# Reshaping an antibody interface with ribosomal protein uL29

An arginine in a short helix near the N terminus is the most distinctive residue of this site on uL29, a protein of the bacterial large ribosomal subunit. The starting antibody Fv approached it with both variable domains, VH and VL. All structures and binding effects described here were computed, and none was measured.

Target sequence: MKASDLRAKTLDELNDELAALKKEQFNLRFQKATGQLEKTARVNQVRKDIARIKTIAAEKSAAKKA

Starting design: VH: QVQLVQSGAEVKKPGSSVKVSCKASGYTFSIRAIHWVRQAPGQGLEWMGEILPGDGTADYNQRFKGRVTITADESTSTAYMELSSLRSEDTAVYYCARDLSYATGALDIWGQGTLVTVSS VL: DIVMTQTPLSLSVTPGQPASISCRSSQSLVTKDGNTLLHWYLQKPGQSPQLLIYEASKRASGVPDRFSGSGSGTDFTLKISRVEAEDVGVYYCMQAFKDPPTFGQGTKLEIK

Structure prediction before any mutation:
Amino acid sequence: MKASDLRAKTLDELNDELAALKKEQFNLRFQKATGQLEKTARVNQVRKDIARIKTIAAEKSAAKKA
Amino acid sequence: QVQLVQSGAEVKKPGSSVKVSCKASGYTFSIRAIHWVRQAPGQGLEWMGEILPGDGTADYNQRFKGRVTITADESTSTAYMELSSLRSEDTAVYYCARDLSYATGALDIWGQGTLVTVSS
Amino acid sequence: DIVMTQTPLSLSVTPGQPASISCRSSQSLVTKDGNTLLHWYLQKPGQSPQLLIYEASKRASGVPDRFSGSGSGTDFTLKISRVEAEDVGVYYCMQAFKDPPTFGQGTKLEIK
Repeated sequence: MKASDLRAKTLDELNDELAALKKEQFNLRFQKATGQLEKTARVNQVRKDIARIKTIAAEKSAAKKA
Repeated sequence: QVQLVQSGAEVKKPGSSVKVSCKASGYTFSIRAIHWVRQAPGQGLEWMGEILPGDGTADYNQRFKGRVTITADESTSTAYMELSSLRSEDTAVYYCARDLSYATGALDIWGQGTLVTVSS
Repeated sequence: DIVMTQTPLSLSVTPGQPASISCRSSQSLVTKDGNTLLHWYLQKPGQSPQLLIYEASKRASGVPDRFSGSGSGTDFTLKISRVEAEDVGVYYCMQAFKDPPTFGQGTKLEIK
């Protein structure tokens, strides 16, 4: 996901994306633990997307309280 | 006190690569993106890419077709931009800049610029 | 890519007089939650760019209140209420709404 695309999203959209990525991360960790993981690059990408979304969502949430 | 200090000017031959450094100080490096913007002599500004150092996520302008690699080293608070397969039209001043906040992408602190000259 | 068009490309202003610079985008820069991702920079002669206005209308830290920004959607204006000699340089608008971020071509401000 591109940073500019995330900047254009609402806080609700970002929280929905975060929930979906956290579910995917759980499934990928399970696949790794059971020796069934085929998408090793996706593990890193999901982790990075989660971190970026958390950063933007926190900033947008703080701006709403201002 | 917030500062971005870039590496010095470079003269390069066509086909080679250049790697410019950008050392940050005075703020928490990991939570603000570092952007790279270039300016050819007498021309306007062109965005090259950005990185969020905390997770190493970089985004690139597709115009450069994978010739640009942007990285960050949290231990030294330093970002890097490498441009490969240099051409004469890559002669420009290369700036690093920090965003004001990741959500805005507004560039509030800029490095001093690094002149890269590509000539045969 | 979003095209950013500035007008005029150059202007000369008598000190103490107002100046106005226009920036037009090829598509809307407003997020669904009402934020406008349009920013203005000044590059003084021989210097790096500096942020003047972010999110169309918000002044960056340390920027004098004679600088103001307005507009929404696709049409944006930077105004200087009283031009001073230190305001000389090239003004750029920038969008951070859609990948890749893009700049206007610049507006050179001179003192006459």

Numbering runs sequentially along each chain, without an antibody scheme. Binder residues are marked VH or VL, and unmarked residues belong to the target.

At the start, Arg7 formed salt bridges with VH Glu50 and VH Asp99 and lay against VL Leu37. VH Tyr102 nestled among Ala3, Arg52, Thr55 and Ile56, while the VL loops followed the target from Lys2 to Glu13. Each variant was made from, and compared with, the best design so far, called the working design.

## VH E50W/G56K

In CDR-H2, tryptophan replaced VH Glu50, a charged partner of Arg7, and lysine replaced VH Gly56, which grazed Lys48. Predicted affinity fell sharply. The complex could not be modelled with confidence. A lost salt bridge, added bulk or repulsion from Lys48 might each have contributed.

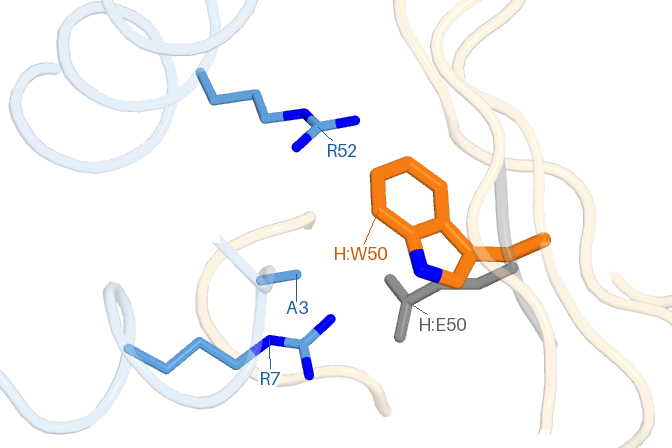
VH E50W is shown with the old side chain in gray, the new one in orange, and target Ala3, Arg7 and Arg52 in blue. Dashes in these pictures mark polar contacts in a single prediction; a bond that most other predictions lack is treated as absent in the text.

## VH H35D

VH His35 in CDR-H1, at the fringe of Arg7, became aspartate. Computed binding went down, and no reliable binding geometry emerged. Although an acid can complement arginine, this one may have crowded the negative charges already gathered there.

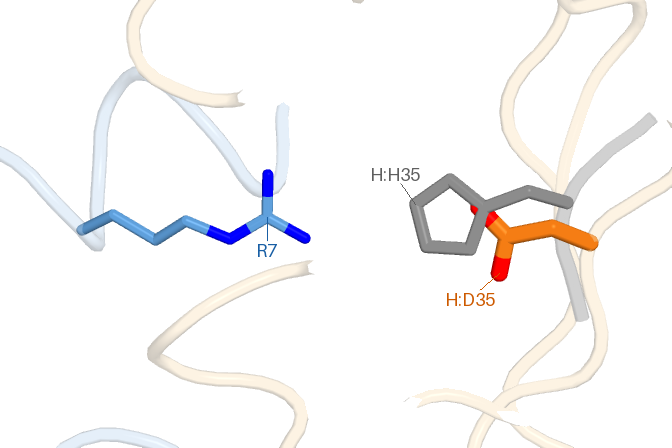
VH H35D appears beside target Arg7.

## VL D99K/P101N

This CDR-L3 variant reversed the charge of VL Asp99, which lay against Lys2 in a salt bridge, and put asparagine at VL Pro101, which brushed Ser4. The pair was expected to reduce affinity. The antibody's placement became uncertain, so repulsion from Lys2 and a loosened loop remained only possibilities.

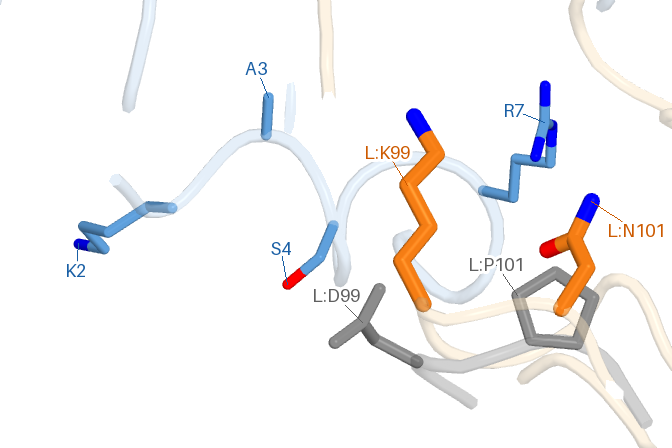
VL D99K/P101N is drawn with target Lys2, Ala3, Ser4 and Arg7.

## VL A96V

Valine replaced VL Ala96, a CDR-L3 residue in marginal contact with Ser4 and Arg7. Predicted affinity rose, and this variant became the working design. Valine touched the same residues just as lightly, so the contacts did not explain the gain. Its branched side chain may have steadied the loop through packing within the antibody.

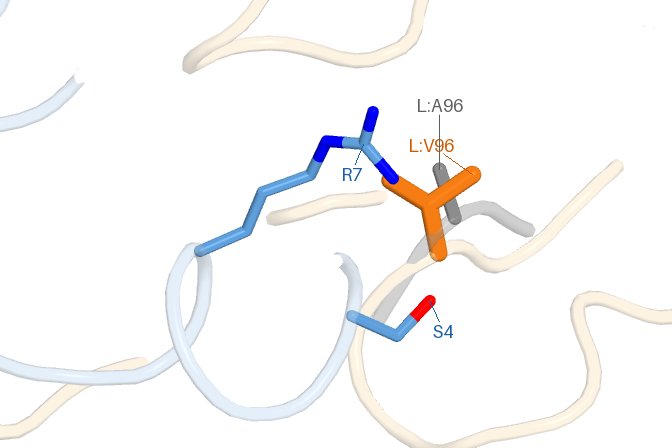
VL A96V is shown near target Ser4 and Arg7.

## VL K98P

Further along CDR-L3, VL Lys98, which scarcely reached Ser4, became proline. Computed binding held about level, and the change was not kept. Proline made no consistent target contact, although VH Leu52 now met Arg52 and VL Phe97 met Asp5. The lysine side chain probably contributed little.

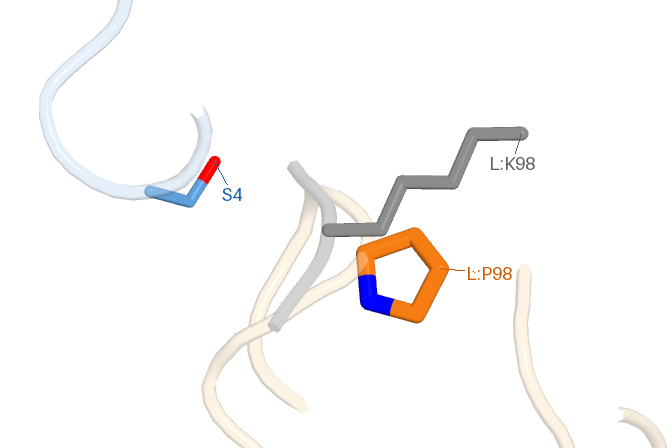
VL K98P appears with target Ser4.

## VL K32R

VL Lys32 in CDR-L1, the salt-bridge partner of Glu13, was exchanged for arginine. With predicted affinity essentially unchanged, the working design retained lysine. Arginine formed the same bridge, suggesting that either positive side chain could serve.

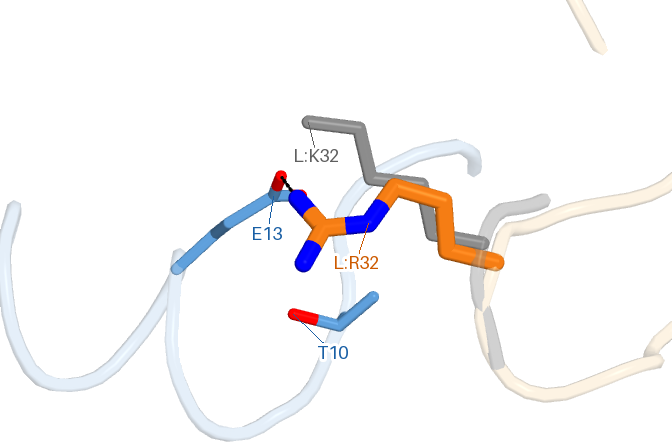
VL K32R is drawn with target Thr10 and Glu13.

## VH S101L/VL P101N

VH Ser101 in CDR-H3, which grazed Glu59, became leucine, while VL Pro101, at the edge of Ser4, became asparagine. Predicted affinity fell steeply. The modelled complex was too uncertain to reveal new contacts. Leucine may have crowded its loop, or the loss of proline may have relaxed CDR-L3, but the two effects could not be separated.

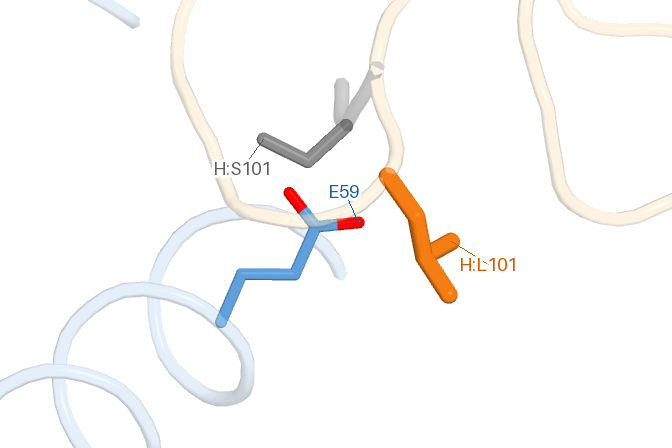
VH S101L is shown with target Glu59, with the variant superimposed on the earlier design's pose.

## VL D33Y

VL Asp33 in CDR-L1, which rested against the target loop residue Thr10, became tyrosine. Computed binding went down. The ring still lay against Thr10 and found no new partner. The contacts left the decline unexplained, though the position may have favored a smaller or acidic residue.

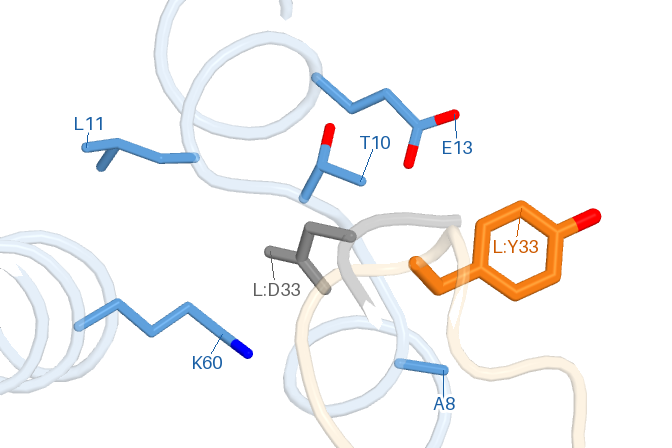
VL D33Y appears among target Ala8, Thr10, Leu11, Glu13 and Lys60.

## VL D99L

Leucine took the place of VL Asp99, which both lay against Lys2 and paired with its charge. This change was expected to reduce affinity. Leucine kept the packing but could not form the salt bridge, and the backbone hydrogen bond from the framework residue VH Tyr60 to Lys2 also disappeared. The bulkier nonpolar group may have nudged the lysine out of position.

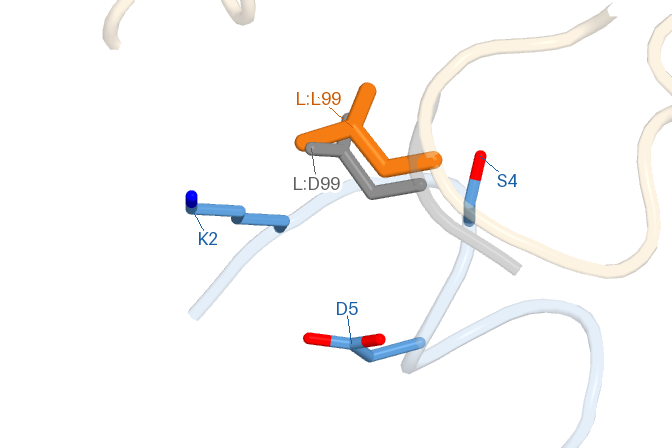
VL D99L is drawn with target Lys2, Ser4 and Asp5.

## VL D99A

The same partner of Lys2, VL Asp99, was next trimmed to alanine. Computed binding stayed about the same, and the working design kept aspartate. Alanine still touched Lys2, and its backbone formed a hydrogen bond to Asp5. The salt bridge therefore appeared dispensable, or at least replaceable. Leucine's poorer result probably reflected its bulk or the lost VH Tyr60 bond more than the missing charge.

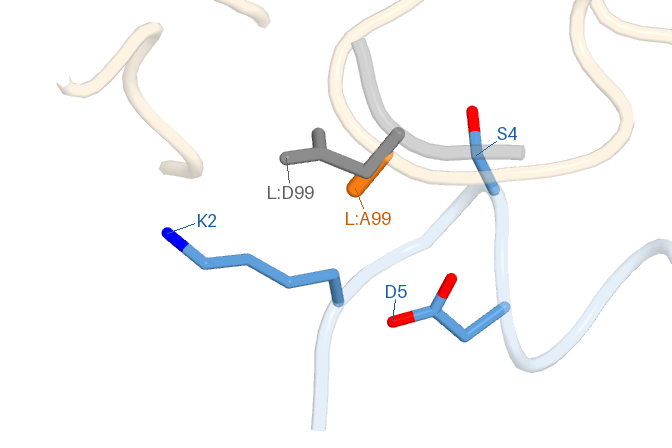
VL D99A is shown beside target Lys2, Ser4 and Asp5.

## VH D99Q

On the other chain, VH Asp99 in CDR-H3, which formed a salt bridge with Arg7, became glutamine. Predicted affinity fell. The neutral amide hydrogen-bonded to Arg7, and VL Val96 now packed against the arginine, but the bridge from VH Glu50 was lost as well. The two acids seemed to hold Arg7 jointly, in a way that a hydrogen bond could not replace.

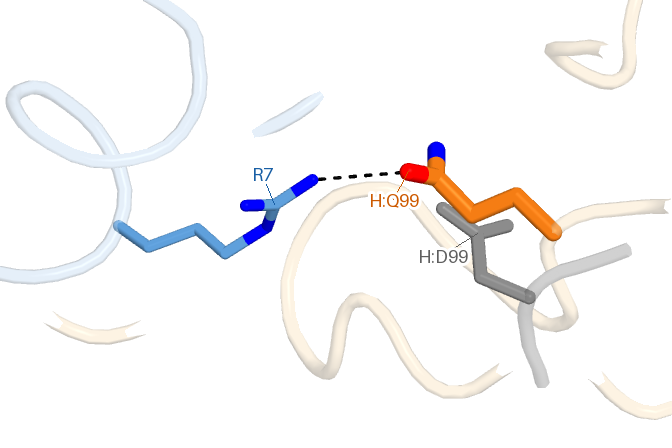
VH D99Q appears with target Arg7.

## VH D55I/A103S

Isoleucine replaced VH Asp55 in CDR-H2, which in the working design only skimmed Lys48, Ala51 and Arg52. Serine replaced VH Ala103 in CDR-H3, which rested on Glu59 and hydrogen-bonded to it through the backbone. Computed binding went up markedly, and both changes joined VL A96V in the working design.

Isoleucine settled against Lys48, Ala51 and Arg52. Although lysine and arginine end in charges, their hydrocarbon stems can form a nonpolar surface with a neighboring alanine, which probably suited the new side chain. Serine preserved the earlier contacts, added a side-chain hydrogen bond to Glu59 and reached Ile56. Elsewhere, VL Leu37 gained contact with Ala8. Neither change was tested alone, so the credit could not be divided.

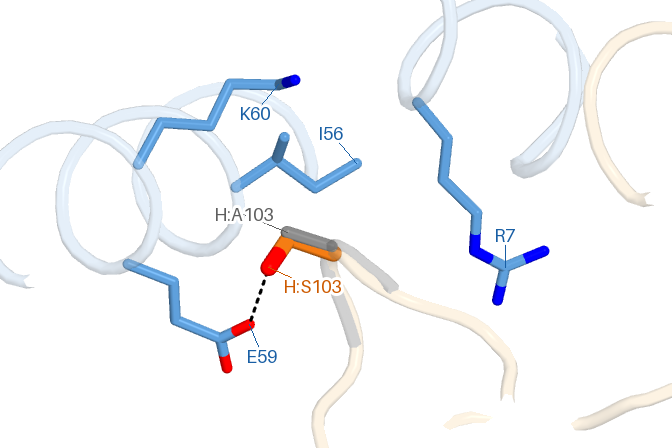
VH A103S is drawn with target Arg7, Ile56, Glu59 and Lys60.

## VH G105D/VL F97S

VH Gly105 in CDR-H3, just within reach of Arg7, became aspartate, and VL Phe97 in CDR-L3, which lay on Ala8, became serine. A large fall in predicted affinity followed, with no dependable model of the complex. There may have been no room for another acid near Arg7, and serine would have covered Ala8 less well than an aromatic ring. Either change could have been responsible.

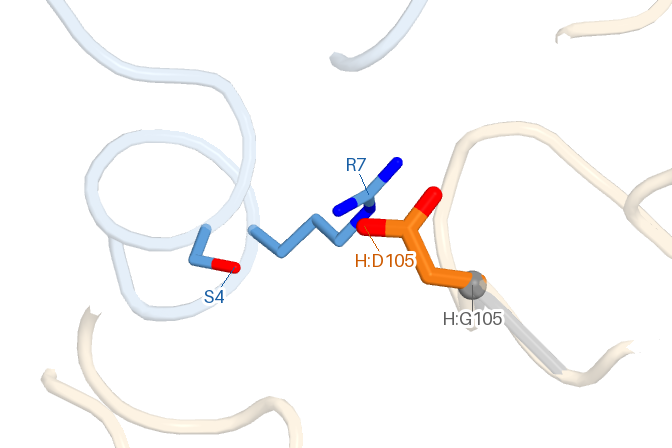
VH G105D appears with target Ser4 and Arg7, with the variant overlaid on the earlier design's pose.

## VH I55Y/VL K98N

Tyrosine replaced VH Ile55, which sat against Lys48, Ala51 and Arg52, and asparagine replaced VL Lys98, which brushed Ser4 and Asp5. Computed binding went down substantially. Tyrosine retained only Ala51, whereas asparagine kept the same faint contacts as lysine. VL Leu37 lost Ala8, and VL Lys32 gained Thr10. Since VL position 98 had tolerated proline, a poor fit of the flat ring on the helix was the likelier cause, although it was not isolated.

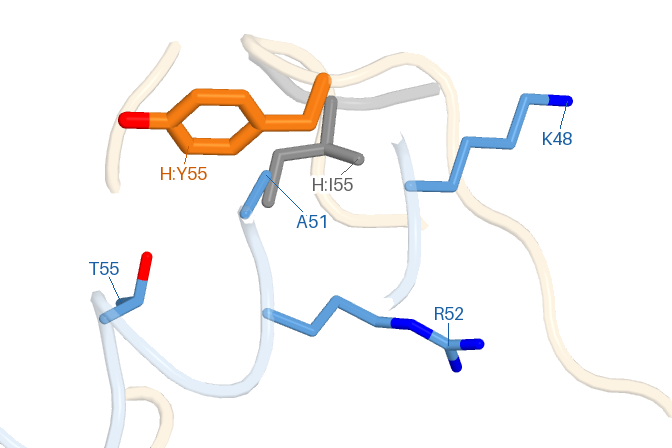
VH I55Y is shown with target Lys48, Ala51, Arg52 and Thr55.

## VH D59M/S101F

VH Asp59 in CDR-H2 touched Lys2, hydrogen-bonded to the backbone of Ala3 and formed a salt bridge with Arg52. It became methionine, while VH Ser101, at the margin of Glu59, became phenylalanine. Together they were expected to reduce affinity greatly.

Methionine lay against Lys2 and Arg52 without either polar bond, and phenylalanine rested on Glu59. New hydrogen bonds linked VH Thr57 to Lys48 and Arg52, and VL Asp99 to Ser4. However, the VH Asp99 bridge to Arg7, the VH Tyr60 bond to Lys2 and the VL Leu37 contact with Ala8 all vanished. The added contacts apparently could not make up for a disrupted polar network, whichever change caused it.

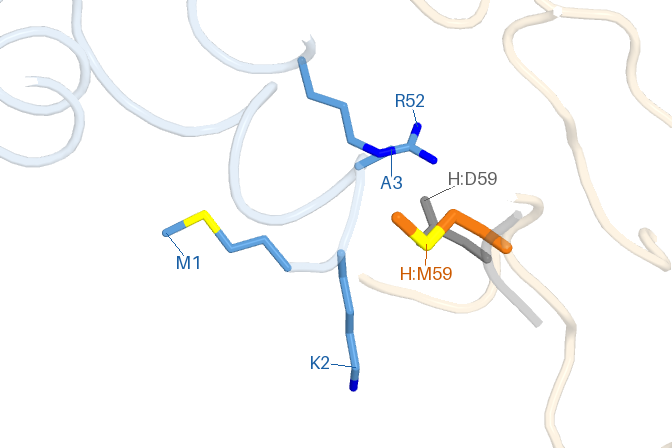
VH D59M is drawn among target Met1, Lys2, Ala3 and Arg52.

## VL D99G/P101N

Glycine replaced VL Asp99, which lay against Lys2 in a salt bridge and now also made a backbone hydrogen bond to Asp5. Asparagine replaced VL Pro101, which grazed Ser4. Predicted affinity fell. The glycine backbone bonded to Ser4 instead, and asparagine only skimmed Ser4 and Arg7. VH Tyr60 lost its bond to Lys2, and VL Leu37 again left Ala8. Both changes may have made CDR-L3 too flexible. Every variant containing VL P101N fared worse, but that change was never made alone.

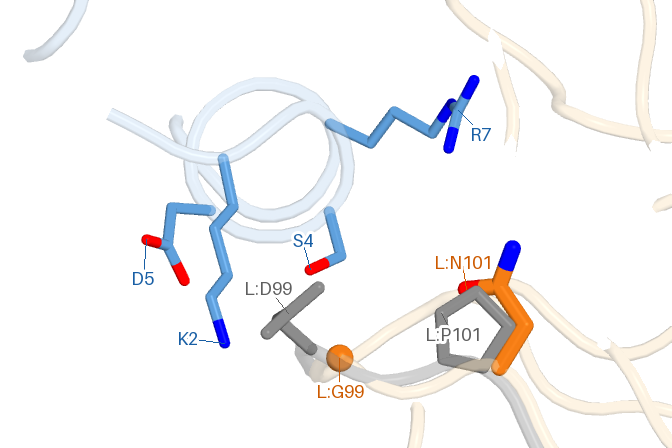
VL D99G/P101N appears with target Lys2, Ser4, Asp5 and Arg7.

## VH D55I/A103S with VL A96V

The best design overall carried VH D55I/A103S and VL A96V. Its predicted affinity was far above that of the starting antibody, and its interface was modelled with confidence.

Final design: VH: QVQLVQSGAEVKKPGSSVKVSCKASGYTFSIRAIHWVRQAPGQGLEWMGEILPGIGTADYNQRFKGRVTITADESTSTAYMELSSLRSEDTAVYYCARDLSYSTGALDIWGQGTLVTVSS VL: DIVMTQTPLSLSVTPGQPASISCRSSQSLVTKDGNTLLHWYLQKPGQSPQLLIYEASKRASGVPDRFSGSGSGTDFTLKISRVEAEDVGVYYCMQVFKDPPTFGQGTKLEIK

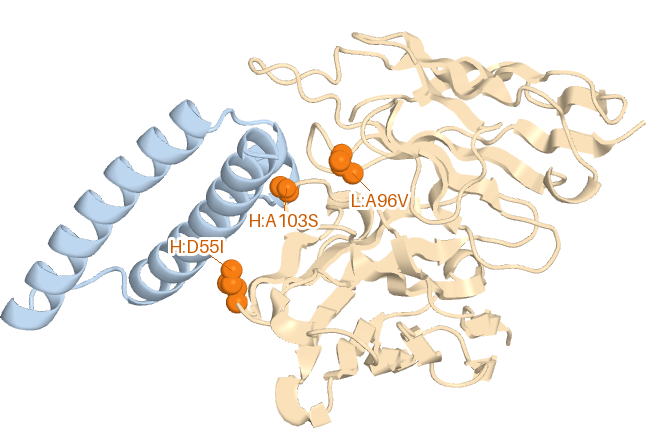
The whole final complex is shown with the target in pale blue, the antibody in pale orange, and the side chains that differ from the start as orange spheres.

The predictions favored a binder that met the target's arginines with acids: VH Glu50 and VH Asp99 at Arg7, and VH Asp59 at Arg52. Around this core, they favored a branched nonpolar side chain at VH 55, against Lys48, Ala51 and Arg52, together with a small hydrogen-bond donor at VH 103, facing Glu59. Valine was preferred to alanine at VL 96. The aromatic rings of VH Tyr102, which was never varied, and VL Phe97 supplied further packing.

The edges were more tolerant, accepting arginine at VL 32, proline at VL 98 and alanine at VL 99. The predictions argued against neutralizing the core acids, adding more acids beside Arg7, or placing tyrosine at VL 33 or leucine at VL 99. On the weaker evidence of paired changes, they also discouraged a ring at VH 55, a large side chain at VH 101 and the loss of VL Pro101.